Mutating a minibinder against a Bradyrhizobium PDZ domain-containing protein

The target is a PDZ domain-containing protein from Bradyrhizobium.

Target sequence: MVQISGSVLVNVTGLAAAGTVSAPGLRVGDRVIQATAASLDGNINIFEAVVTVDDELQQFGAFGSAVPFEILALRL

Starting binder sequence: SRLLDYVIELFPDYYFDADRVPDILDEVIEAFKENGYELDDNILRWFDLNKRMLRKYKDPKKKYKYARNVKKSVIRLVYLIVNQ

Computed backbone of the complex, before any changes:
């Protein structure tokens, strides 16, 4: 039996300070599973858990510089 | 869910060994397959990314912190998939 689950994997640039990250491809309601950054050890949970605006992701903390992330989200 | 309970038990409770997590991730993928789930390419790439990150860490404290976050993320992933 084939199970269907929708997923989204997008690359985004995290911000030096908290704010709105441009995230083309995310849609309202997408459930963020993890944000992964090769340049940051262990900092994966400073973004909103459920997308609230299409193509955007809210960042609640600061990185001090631009940081590339890869975001996995589920589109249920 | 039998799958969710199984995955939770794959991760040790008290003496979490971050070096075991890449193998645990492979076991999770197999458990999805054994339970009739077909993971899409994005989820499989995400598993691969986490394995690569865990293998690159040198500092045991940072590796442990990353592994704990991976455990939480995997359990959430399984929960959301089985309850969709």
């Amino acid at each position: 039996m084939v199970q269907i689950s929708g997923s989204v994997l997008v690359n985004v640039t995290g911000l030096a300070a908290a704010g709105t990250v441009s995230a083309p491809g995310l849609r309202v309601g997408d459930r963020v599973i993890q944000a992964t950054a090769a340049s940051l050890d262990g900092n994966i949970n400073i973004f909103e858990a459920v997308v609230t605006v299409d193509d955007e992701l809210q960042q609640f903390g600061a990185f001090g510089s631009a940081v590339p992330f890869e975001i996995l989200a589920l589109r249920l | 869910s039998r799958l969710l309970d199984y995955v939770i038990e794959l991760f040790p409770d008290y003496y979490f060994d971050a070096d075991r997590v890449p193998d645990i991730l492979d076991e999770v993928i197999e458990a999805f397959k054994e339970n009739g789930y077909e993971l899409d390419d994005n989820i499989l790439r995400w598993f691969d990314l986490n394995k690569r990150m865990l293998r690159k860490y040198k500092d045991p404290k940072k590796k442990y912190k990353y592994a704990r976050n991976v455990k939480k993320s995997v359990i959430r992933l399984v929960y959301l998939i089985v309850n969709q």

All structures and binding effects described here come from computation, not measurement.

Trial 1 makes D40N+I81V in the starting binder, the first baseline. Loop residue D40 hydrogen-bonds to target S7, and I81 in helix 4 grazes target L74. Computed binding goes down, so neither mutation is kept. N40 still bonds to S7, and V81 rests on target I4. These contacts do not explain the drop.

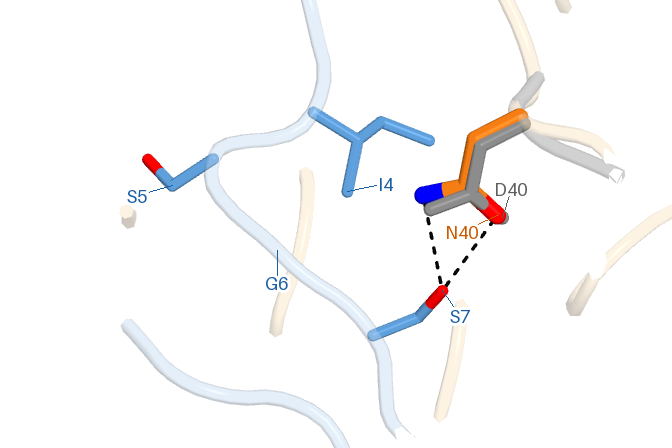
D40N near target I4 and S7, with the old side chain gray, the new one orange and target residues blue. In every panel, a dashed line is a polar contact in that particular model; a bond that most other predictions lack is treated as absent in the text.

Trial 2 makes M53R in helix 3, where the methionine lies against target loop residue A38. The design ranks better and becomes the baseline. R53 touches target A37 and A38 and forms a salt bridge with target E70. The added contacts may help, or simply replacing the methionine may be what counts.

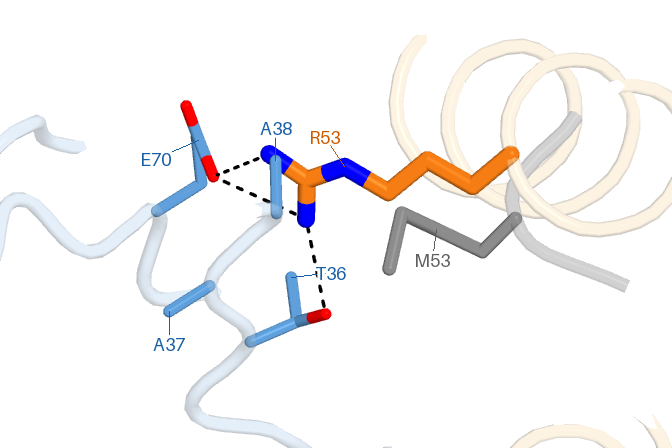
M53R beside target A37, A38 and E70.

Trial 3 is N50V+R53K. Binder N50 has no stable partner in this baseline, while R53 meets target A37, A38 and E70. The modelled interaction gets weaker, and the baseline stands. V50 also lacks a partner, and K53 trades the arginine's contacts for hydrogen bonds to the backbone of target A37 and L40. Either that trade or valine's poor fit to helices could be responsible.

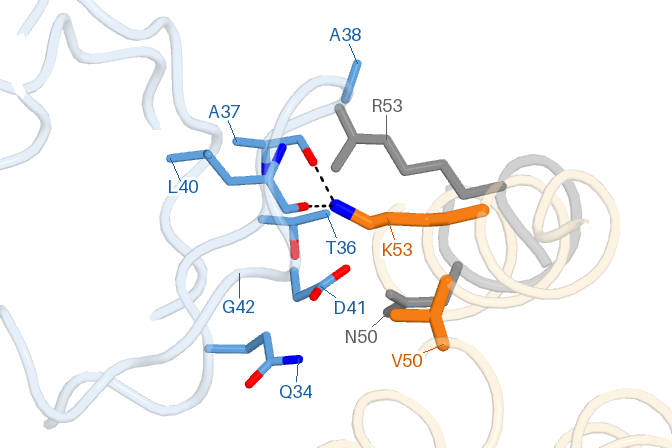
N50V+R53K near target Q34, A37, A38 and L40.

Trial 4, R53D, reverses the charge of the arginine that pairs with target E70. The mutation is computed to be favorable and is carried forward. D53 makes no lasting target contact, so the salt bridge is evidently dispensable. Elsewhere, binder N42 gains a hydrogen bond to target S7, and binder R76 to the backbone of target A49. The benefit may come from a shift in how the binder sits.

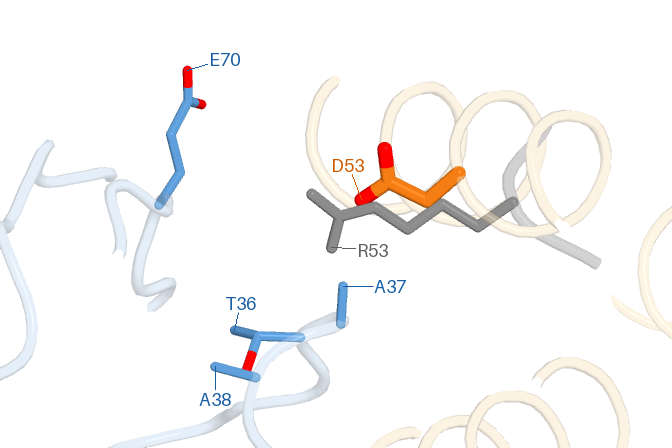
R53D with target T36, A37, A38 and E70.

Trial 5 makes N42I in helix 3. The asparagine hydrogen-bonds to the backbone and side chain of target strand residue S7 and touches target L9. Computed binding falls sharply, and N42 stays. I42 merely leans on S7, and binder R45 loses its contact with L9. An amide can donate and accept hydrogen bonds, whereas isoleucine's side chain does neither, which probably explains the loss.

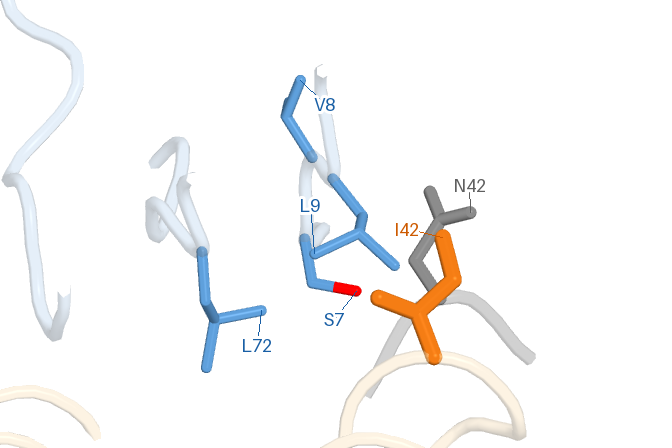
N42I beside target S7, V8 and L9.

Trial 6 is Y66E in helix 4. The tyrosine covers target A35, T36 and A37 and hydrogen-bonds to the A35 backbone. The design ranks about the same, leaving the baseline unchanged. E66 only brushes target Q34, but binder R52 gains a salt bridge with target E70 and binder L77 reaches target L72, perhaps offsetting the lost ring.

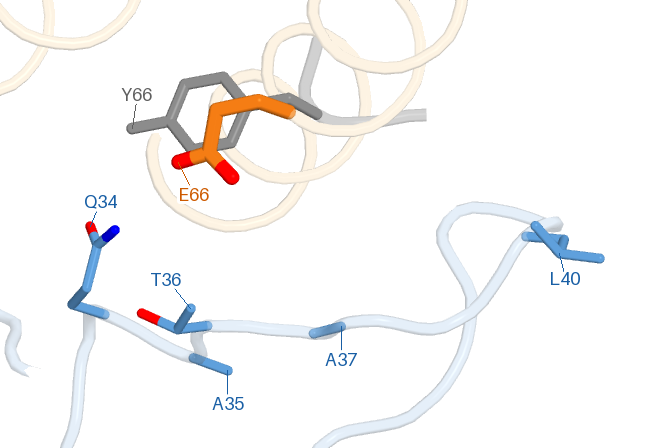
Y66E near target Q34, A35, T36 and A37.

Trial 7 combines R45K+L49I+K65I+L77P. On the target, R45 touches L9, L49 touches E70, K65 touches D41, and L77 touches I33 and L74. The variant ranks far worse and is dropped. It cannot be placed reliably on the target, so its contacts are unknown. Proline probably disrupts helix 4, since it lacks the backbone NH a helix needs, but its effect is not isolated.

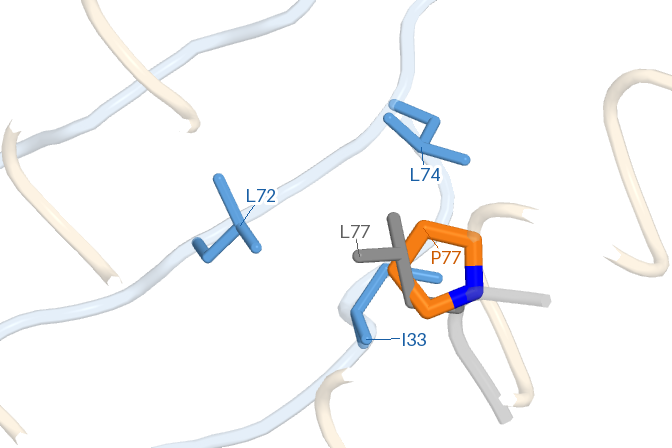
L77P with target I33, L72 and L74.

Trial 8 combines W46A+D53I+S73A+R76L. Binder W46 lies across target L9, I33 and L72, while D53 has no regular partner. S73 hydrogen-bonds to the backbone of target Q34, and R76 to that of target V32 and A49 while also touching I33. Computed binding goes up, and the whole set enters the baseline. On the target, A46 now meets L72, I53 meets A38, A73 meets I33 and Q34, and L76 meets I33. Binder E38 also gains a backbone-to-backbone hydrogen bond with target I4. Smaller nonpolar side chains may let the helices settle against the hydrophobic strands, though no single mutation can take the credit.

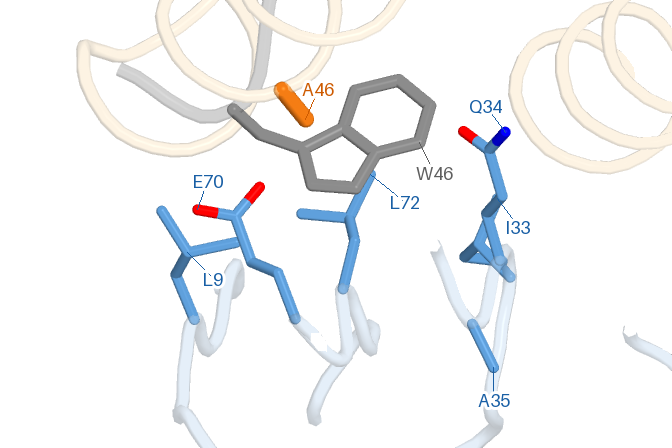
W46A among target L9, I33, Q34 and L72.

Trial 9 is N42L+I53W+Y57W+N69T. Binder N42 engages target S7 and L9, and I53 touches target A38. Y57 and N69 hydrogen-bond to the backbone of target L40 and G42, respectively. The set is expected to reduce affinity greatly and is discarded. No dependable bound arrangement emerges. Losing the N42 amide is a plausible cause, as in trial 5, but the bulky tryptophans could also interfere.

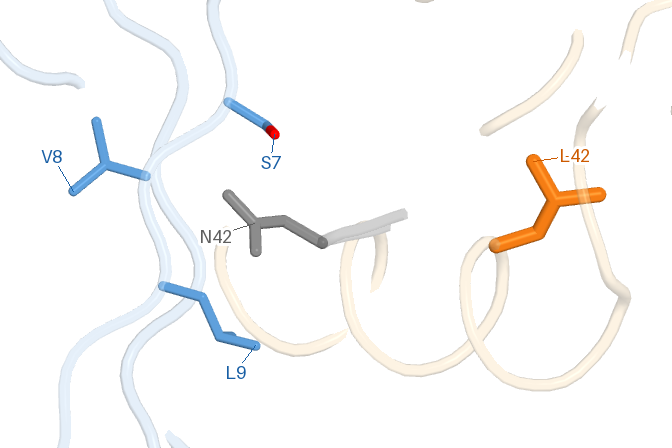
N42L near target S7, V8 and L9, with the variant laid onto the earlier design's pose.

Trial 10 makes E38S+D40Y+Y57K+A73N. Binder loop residue E38 touches target M1 and Q3 and pairs its backbone with target V2 and I4. D40 contacts target I4 and S7, Y57 bonds to the backbone of target L40, and A73 sits on target I33 and Q34. The modelled interaction gets much weaker, so the baseline holds. S38 and Y40 have no persistent contacts, and binder G36 and Y37 let go of V2. K57 bonds to the backbone of target A38, while N73 only skims target Q34 and N43. Detachment of the loop from the target's N-terminal segment is a likely cause.

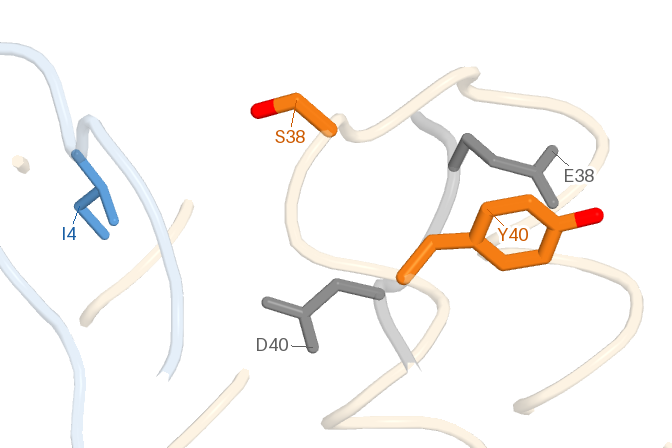
E38S+D40Y near target I4, with the old binder laid onto the new pose.

Trial 11 is Y66I+L77K. Binder Y66 now only grazes target Q34, T36 and G42, while L77 rests on target L74. The pair is computed to be strongly unfavorable and is not kept. I66 finds no stable partner, and K77 leaves L74 to touch target I33 and hydrogen-bond to Q34. Binder E38 and D40 also lose their hold on target I4. Losing leucine's fit against L74 may unsettle the wider interface.

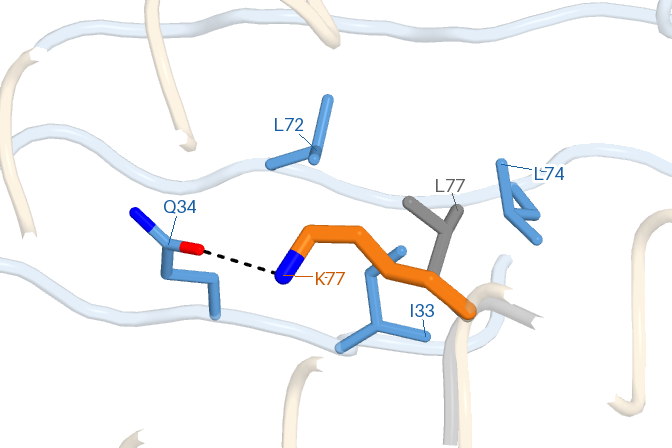
L77K with target I33, Q34 and L74.

Trial 12 makes Y57I+Y66F. Loop residue Y57 hydrogen-bonds to the backbone of target L40, and Y66 lightly touches target Q34, T36 and G42. This pair is expected to enhance affinity and joins the baseline. I57 holds no lasting contact, while F66 lies against target T36 and D41. Without its hydroxyl the ring may sit closer, although either mutation could supply the gain.

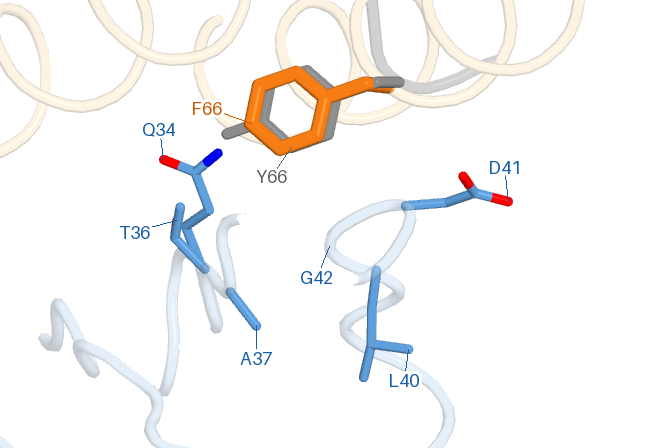
Y66F near target Q34, T36, D41 and G42.

Trial 13 is D40Y+N42Y. Both binder residues hydrogen-bond to target S7, and they touch target I4 and L9, respectively. Computed binding drops steeply, and the pair is rejected. The binder's placement becomes uncertain. Large rings probably cannot reproduce the close polar contacts that short side chains make with S7.

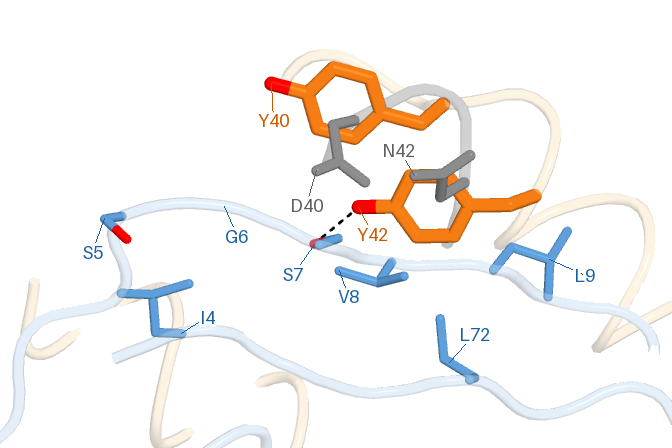
D40Y+N42Y along target I4, S7 and L9.

Trial 14 makes K65R in helix 4, where the lysine lies against target D41. Computed binding is essentially unchanged, so K65 remains. R65 keeps that contact and adds a salt bridge with D41. The charge pair may gain little because both partners must give up interactions with water.

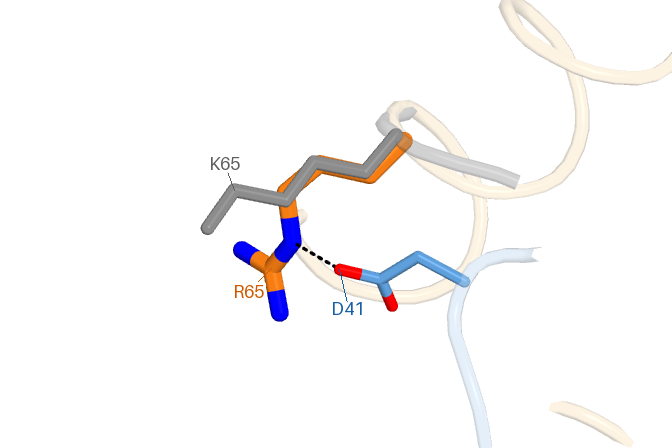
K65R beside target D41.

Trial 15, L77I, swaps the leucine resting on target L74 for its isomer. The design ranks far worse, and leucine is retained. I77 touches target I33 instead, and binder E38 loses its backbone pairing with target V2 and I4. As with lysine, leaving L74 coincides with losses in the distant loop, suggesting that this position depends on shape as well as hydrophobicity.

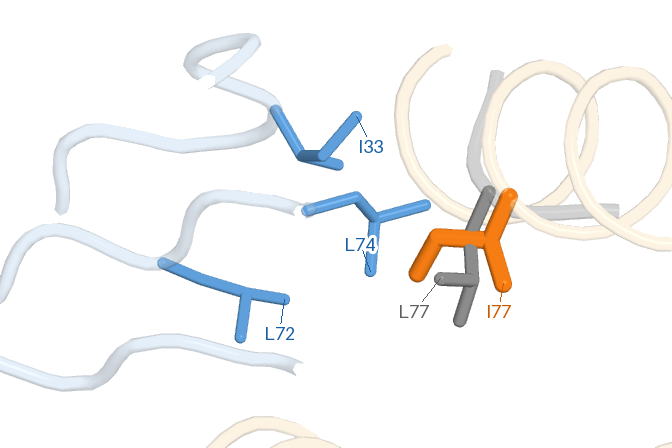
L77I among target I33, L72 and L74.

Trial 16 is V70H in helix 4, where the valine just reaches target Q34. The modelled interaction weakens, and the mutation is left out. H70 hydrogen-bonds to Q34, and binder N50 gains a hydrogen bond to target T36. These additions do not account for the decline.

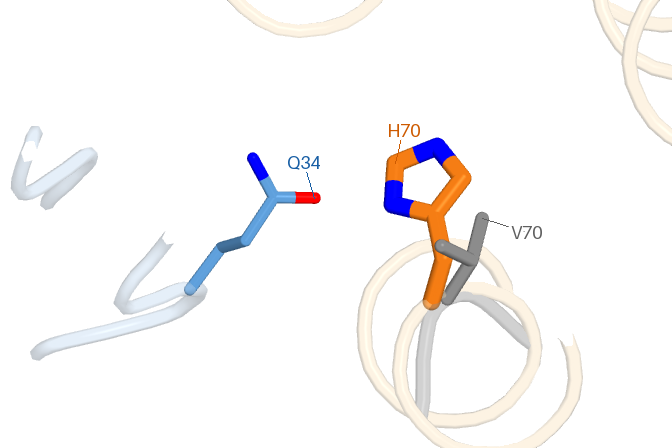
V70H beside target Q34.

The best design is the baseline from trial 12, which ranks far better than the start and has a confidently predicted interface. Relative to the starting binder, it carries W46A+M53I+Y57I+Y66F+S73A+R76L.

Final binder sequence: SRLLDYVIELFPDYYFDADRVPDILDEVIEAFKENGYELDDNILRAFDLNKRILRKIKDPKKKYKFARNVKKAVILLVYLIVNQ

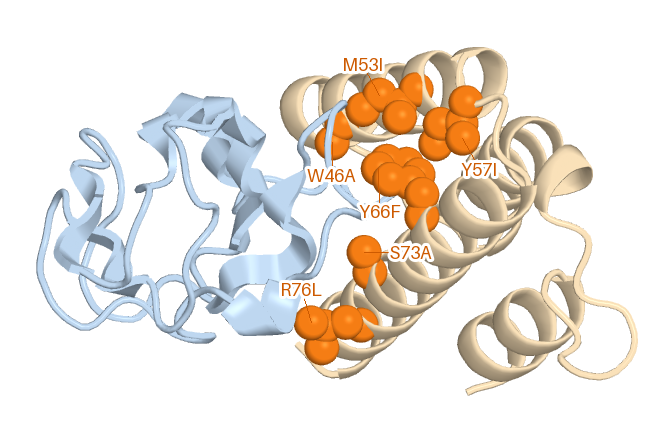
The whole final complex, with the target pale blue, the binder pale orange and side chains that differ from the start as orange spheres.

The predictions favor a binder whose loop, from G36 to E38, pairs backbone to backbone with target V2 and I4, followed by short polar side chains, D40 and N42, that hydrogen-bond to target S7. They also favor leucine at binder position 77, against target L74. N42 and L77 have the clearest support, because replacing either alone greatly lowers computed binding.

Along the binder's helices, the favored surface is largely nonpolar: alanine at 46 and 73 and leucine at 76 around target I33 and L72, isoleucine at 53 by target A38, and phenylalanine at 66 by target T36 and D41. These choices are supported only in combination, and positions 53 and 66 also tolerate charged residues. The predictions argue against hydrophobic or bulky replacements at binder positions 40 and 42, and against isoleucine, and probably lysine or proline, at 77. An extra salt bridge or hydrogen bond, as at positions 65 and 70, does not by itself raise predicted affinity.